Researcher: A phenylalanine flanked by tyrosines marks our site on a glycosyl transferase from Staphylococcus microti.

The target sequence is: MDNIKVSVIIPVFNAEEYIVETLKSVENQTFKKDIEVILINDGSEDNSVQVINEFIANSTKEHIHYRVYDDGENKGQGARRNLGIDIATGESILFLDSDDFIEDQTLEIAYNRLSGTKENDFVVFEWAYYYPETGVTKYVNKERYNLKLALYRNTVEMLLACSTYFTVNKLYKRSFLQRHHIRYGEGYIYEDFEFYVACALKAYRVPVISNILF

The starting minibinder is: MSEEEIKEIKIDEFLKQLKELFRSFRENPKLLRALPEMVIAVFMAYPEGKSREEALKEIREIMKKYGVTDPETIKSLMELIETLIDILGIN

That phenylalanine is Phe193. What surrounds it?

Modeller: It shares a helical surface with Val197, Ala198 and Leu201, edged by the charged Glu194 and Lys202. Nearby loops supply Tyr165, Tyr188, Ile189 and Tyr190. The binder has 91 residues, so every higher number belongs to the target. All structures and outcomes here come from computed complexes, with nothing measured. Each round alters the baseline, the best binder so far.

Researcher: Binder Phe14, in helix 1, rests against Val197 and Leu201. Would F14I be predicted to lose grip?

Modeller: Yes, its grip would loosen, so the baseline stays. Ile14 only grazes Leu201 and misses Val197, although Phe43 picks up Tyr196. The shorter, branched side chain probably cannot span this hydrophobic patch.

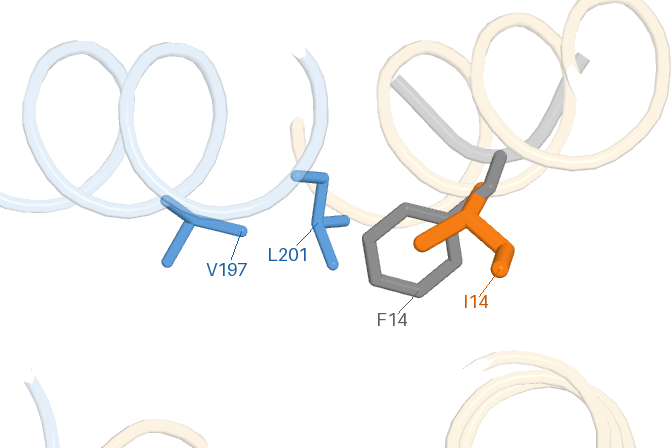
F14I beside Val197 and Leu201, with the old side chain gray, the new one orange and target residues blue. Throughout, dashed lines are the polar contacts of just the one model drawn; the text goes by what most predictions agree on, which may be fewer bonds.

Researcher: Take L18K/P36G/I40V/Y46F. Leu18 meets Val197. In helix 2, Pro36 meets Phe193, Ile40 meets Tyr165 and Phe193, and Tyr46 has no stable partner. Gain, loss or neutral?

Modeller: A large predicted loss. Lys18 and Val40 keep their partners, Gly36 hardly reaches Phe193, and Phe46 brushes Asn154. A new Lys7 salt bridge to Glu157 doesn't compensate. Charge against Val197 and less cover for Phe193 are plausible costs, but they cannot be separated.

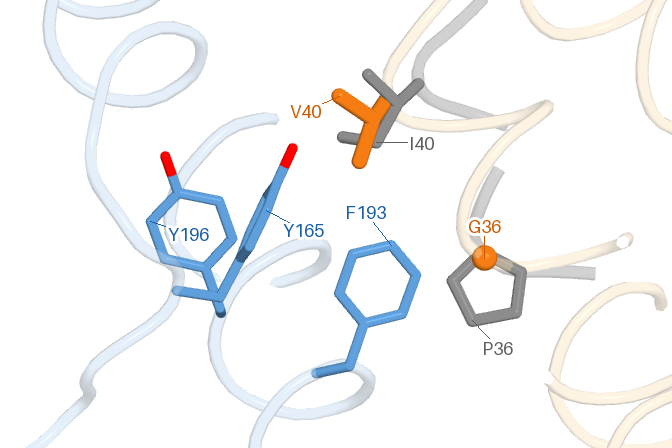
I40V and P36G with target Tyr165, Phe193 and Tyr196.

Researcher: Asp12 and Lys19 form salt bridges with Lys202 and Glu194, Phe22 touches Tyr188, Phe193 and Glu194, and Met44 touches Leu160. Does D12S/K19G/F22M/M44L still hold on as well?

Modeller: About as well, by prediction, and the baseline stands. Both bridges go, Met22 retains only Tyr188, and Leu44 loses Leu160, while Leu18 gains Phe193. Those bridges may be worth little, as is common near solvent, though the substitutions could offset one another.

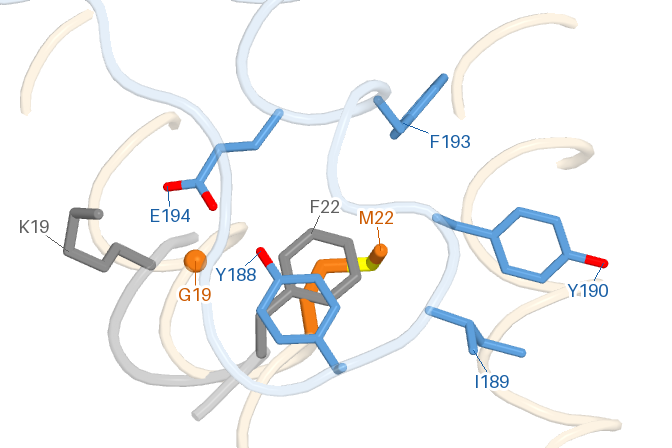
F22M and K19G with target Tyr188, Phe193 and Glu194.

Researcher: Pro36 lies against Phe193. Would P36R lose grip?

Modeller: No, its predicted grip would tighten, and P36R becomes the baseline. Arg36 touches both Tyr190 and Phe193, and Leu15 gains Lys202, although the Lys19 bridge to Glu194 disappears. Engaging the second aromatic ring probably helps, and removing proline may also suit the helix.

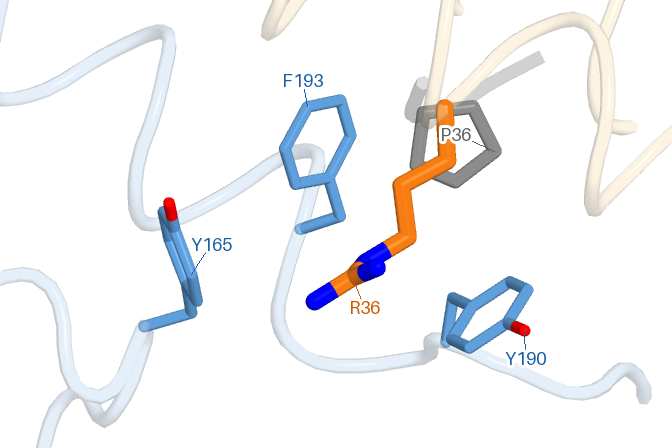
P36R with target Tyr165, Tyr190 and Phe193.

Researcher: Leu32, in helix 2, now contacts Ile189. How would you label L32Q?

Modeller: Neutral in the model, so Leu32 stays. Gln32 lies along Tyr188, Ile189 and Tyr190 and hydrogen bonds to the Ile189 backbone. The Lys19 bridge returns and Phe22 gains Tyr190, but Arg26 leaves Tyr188. The new bond may only repay the cost of taking an amide out of water.

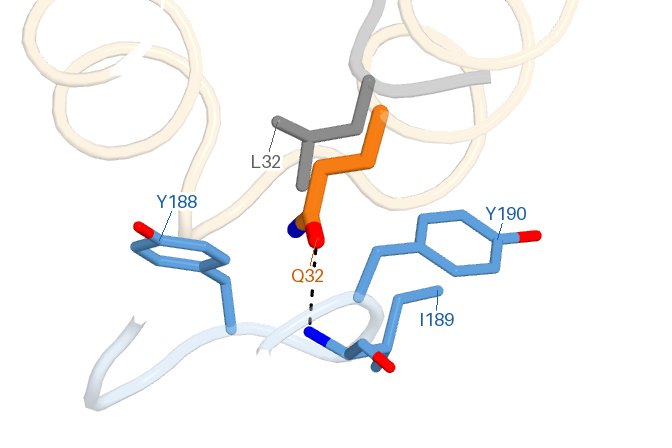
L32Q with target Tyr188, Ile189 and Tyr190.

Researcher: Leu15 touches Val197, Ala198 and Lys202, and Leu18 touches Val197. Tyr46 grazes Glu157, while Leu88, in helix 4, grazes Val156 and Leu201. Does L15V/L18V/Y46E/L88F hold on as well as before?

Modeller: No, it is predicted to hold far less well, and no reliable complex emerges. Shortening both leucines could hollow out the contact over Val197, but the other substitutions may share the blame.

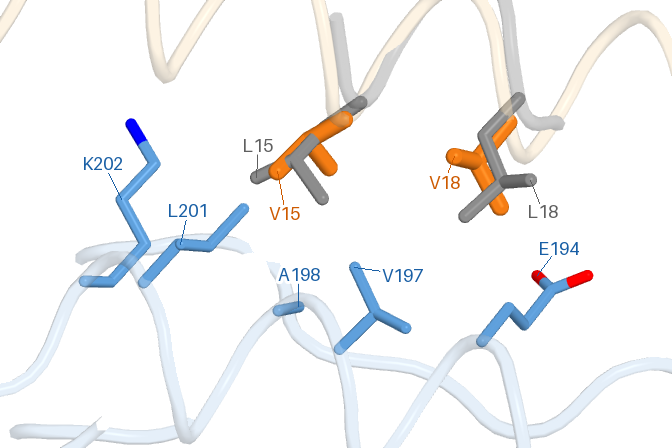
L15V and L18V with target Val197, Ala198, Leu201 and Lys202.

Researcher: Consider L15Q/K19M/V39I/L84E. Leu15 has those same partners, Lys19 skims Glu194, Val39 meets Phe193, and Leu84 meets Leu201. Would the grip loosen?

Modeller: Yes, sharply, in the prediction. The binder's placement is too uncertain to read contacts. Gln15 and Glu84 put polar groups where leucines met hydrophobic surface, a likely cost, though neither is isolated.

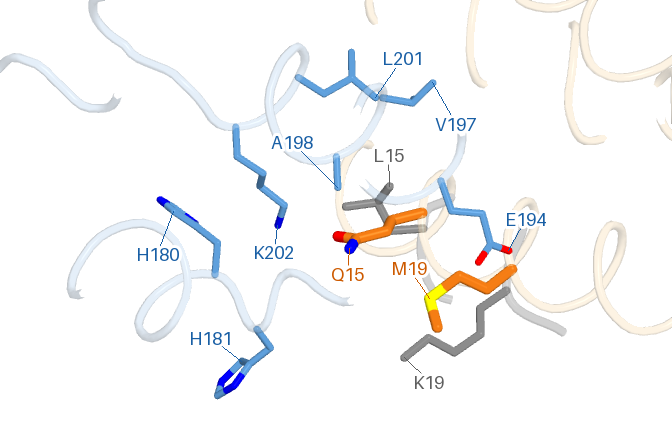
L15Q and K19M with target Glu194, Val197, Ala198 and Leu201.

Researcher: Arg36 contacts Tyr190 and Phe193. Is R36W a gain, a loss or neutral?

Modeller: A predicted loss, so arginine stays. Trp36 keeps Phe193 but trades Tyr190 for Tyr165. This suggests that meeting Tyr190 matters more here than adding aromatic bulk.

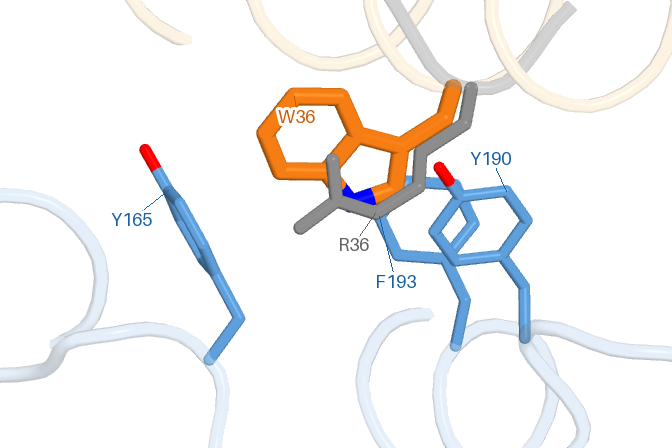
R36W with target Tyr165, Tyr190 and Phe193.

Researcher: Glu13 has no lasting target contact, Lys19 skims Glu194, Arg36 meets Tyr190 and Phe193, and Phe43 meets Val197. Does E13K/K19H/R36V/F43M still hold on as well?

Modeller: Yes, and the prediction is even better, so all four join the baseline. His19 hydrogen bonds to Glu194, which Leu18 now touches too. Met43 spans Leu160 and Val197, perhaps helped by its flexibility, and Lys13 stays clear of the target. Val36 keeps both rings, so that contact doesn't require a positive charge. No single substitution can take the credit.

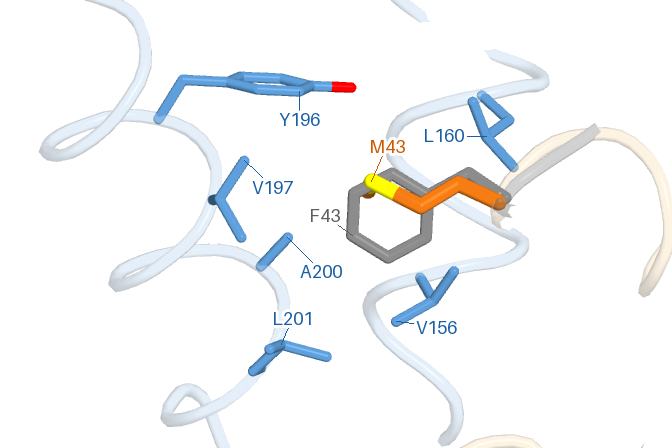
F43M with target Leu160, Tyr196, Val197 and Leu201.

Researcher: Leu15 still covers Val197, Ala198 and Lys202. Would L15D lose grip?

Modeller: Yes, the predicted grip weakens drastically, leaving no trustworthy arrangement. Despite the nearby Lys202, aspartate probably pays heavily for burying its charge against Val197 and Ala198. Valine and glutamine here also appeared in large losses, but this round isolates the position.

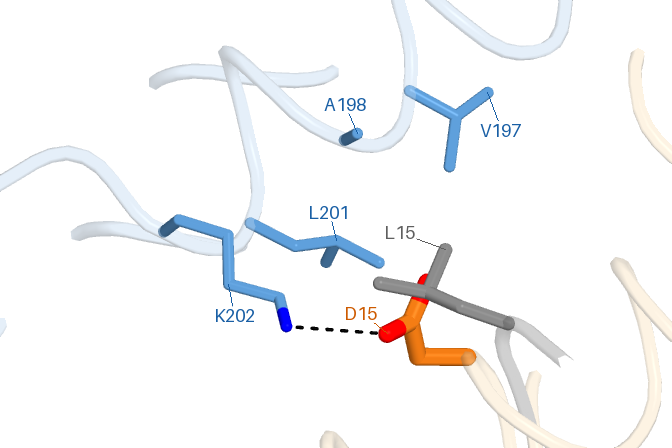
L15D with target Val197, Ala198, Leu201 and Lys202.

Researcher: Phe22, in helix 1, sits against Tyr188, Phe193 and Glu194. What label does F22Y get?

Modeller: Loss, as modelled. Tyr22 keeps those partners, adds Tyr190 and hydrogen bonds to its backbone. Elsewhere, Met44 gains Ala161 and Phe14 loses Val197. Accommodating the hydroxyl may shift helix 1, but the contacts don't clearly explain the result.

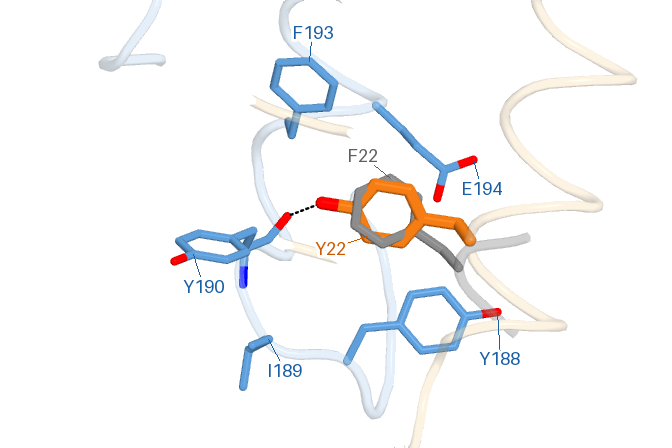
F22Y with target Tyr188, Tyr190, Phe193 and Glu194.

Researcher: Pro47, in helix 2, touches Leu160. Does P47Y hold on as well as before?

Modeller: Yes, about as well in the prediction, and proline is retained. Tyr47 keeps Leu160 and adds Glu157. The position probably lies at the rim, where extra bulk fits but earns little.

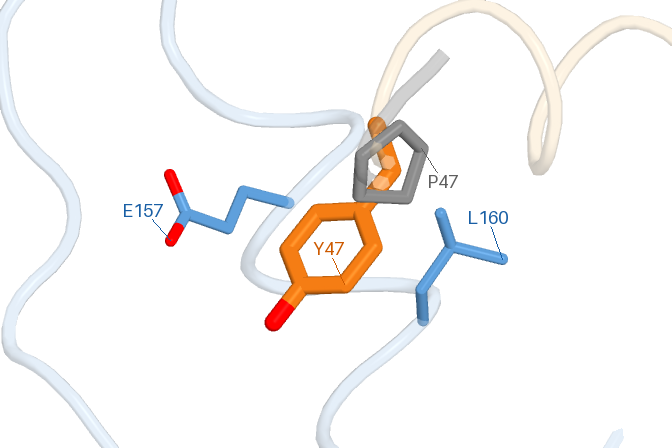
P47Y with target Glu157 and Leu160.

Researcher: Leu18 contacts Glu194 and Val197, Phe22 and Pro47 have the partners just described, and Leu84 grazes Leu201. Would L18N/F22Y/P47W/L84M lose grip?

Modeller: Yes, its predicted grip would loosen greatly, with no dependable binding position. F22Y is unfavorable alone, and Asn18 may add to that by putting an amide against Val197. Every variant replacing Leu18 has fared much worse, though always alongside other substitutions.

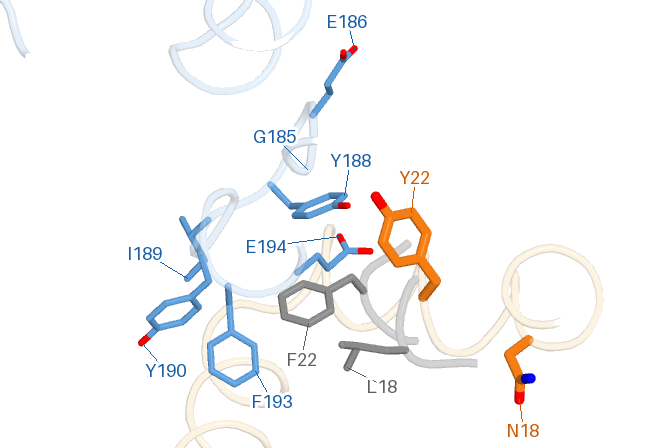
F22Y and L18N laid onto the baseline's pose, with target Tyr188, Tyr190, Phe193 and Glu194.

Researcher: Leu32 meets Ile189 and Tyr190, Arg33 meets Tyr190, and Val36 meets Tyr190 and Phe193. Tyr46 now hydrogen bonds to Asn154 and touches Glu157. How would you classify L32F/R33L/V36E/Y46F?

Modeller: As a predicted loss. Phe32 adds Tyr188 and Leu33 keeps Tyr190, but Glu36 retains only Phe193. Phe46, lacking the hydroxyl, loses its partners. Phe14 also leaves Val197, Leu15 leaves Lys202, and Met43 leaves Leu160. The cost may be spread across the interface.

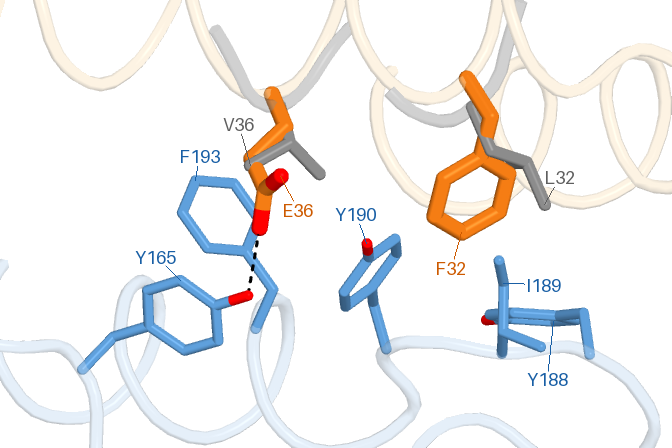
L32F and V36E with target Tyr188, Ile189, Tyr190 and Phe193.

Researcher: Ile40 lies against Tyr165 and Phe193. Does I40V on its own still hold the target as well?

Modeller: Yes, the computed result is about the same, and isoleucine stays. Val40 keeps Phe193 but gives up Tyr165, suggesting that this contact contributes little. I40V was therefore probably not the main trouble in round two.

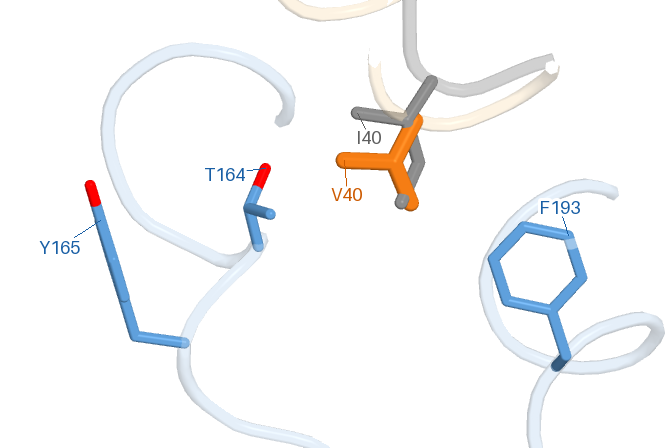
I40V with target Thr164, Tyr165 and Phe193.

Researcher: Leu32 rests on Ile189 and Tyr190. Would L32R lose grip?

Modeller: Yes, a looser grip is predicted. Arg32 keeps only Tyr190, and Arg26 leaves Tyr188. Leucine and glutamine both reached Ile189, so this long, charged side chain may suit the loop less well.

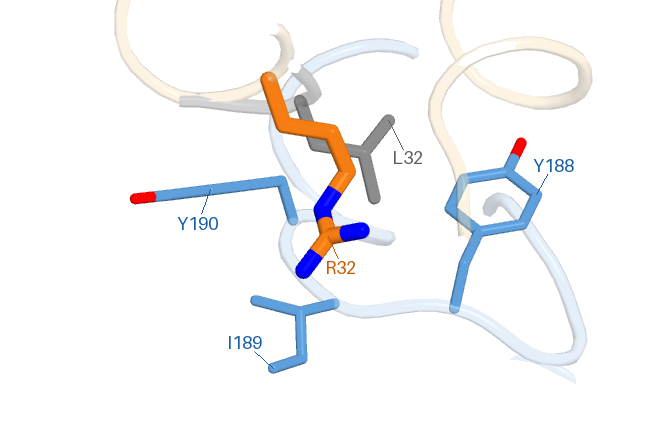
L32R with target Tyr188, Ile189 and Tyr190.

Researcher: From that same leucine on Ile189 and Tyr190, is L32F alone a gain, a loss or neutral?

Modeller: A predicted loss. Phe32 keeps both partners and adds Tyr188, while Glu8 settles against Lys202, so the contacts offer no explanation. Since glutamine was tolerated, the position may prefer a medium-sized, uncharged side chain. L32F could also account for some of the loss in round fourteen.

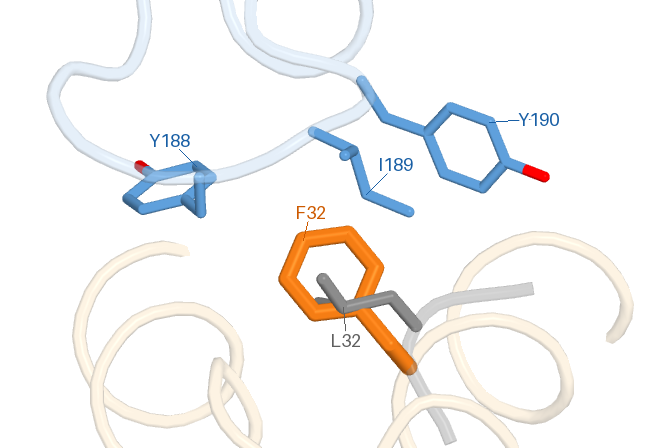
L32F with target Tyr188, Ile189 and Tyr190.

Researcher: Which design comes out best overall?

Modeller: The baseline from round nine, which carries E13K/K19H/P36V/F43M relative to the start. It is predicted to bind better than the starting design, and its interface is modelled with confidence.

Its sequence is: MSEEEIKEIKIDKFLKQLHELFRSFRENPKLLRALVEMVIAVMMAYPEGKSREEALKEIREIMKKYGVTDPETIKSLMELIETLIDILGIN

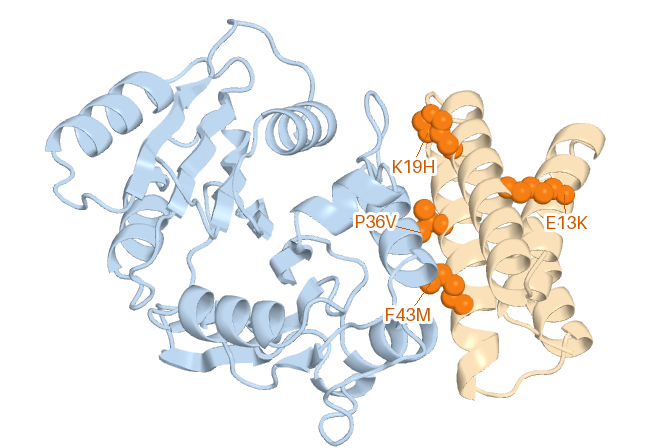
The final complex, with the target pale blue, the binder pale orange and side chains that differ from the start as orange spheres.

Researcher: What does this target want from a binder?

Modeller: The predictions favor hydrophobic cover for Val197, Ala198 and Leu201, supplied by phenylalanine at 14 and leucines at 15 and 18. Positions 14 and 15 have support from single substitutions, and 18 only from combinations. Around Phe193 and the tyrosine loop, they favor phenylalanine over tyrosine at 22, leucine or glutamine at 32, and a side chain at 36 that reaches both Tyr190 and Phe193, as arginine and valine do. His19 against Glu194 and Met43 across Leu160 and Val197 belong to the best combination, though their separate worth is unknown. Positions 40 and 47 allow some variation.

The predictions argue against placing charge on the hydrophobic patch, shrinking the side chains that cover it, using arginine or phenylalanine at 32, and using tryptophan at 36. Extra contacts or a new hydrogen bond do not by themselves ensure better predicted binding.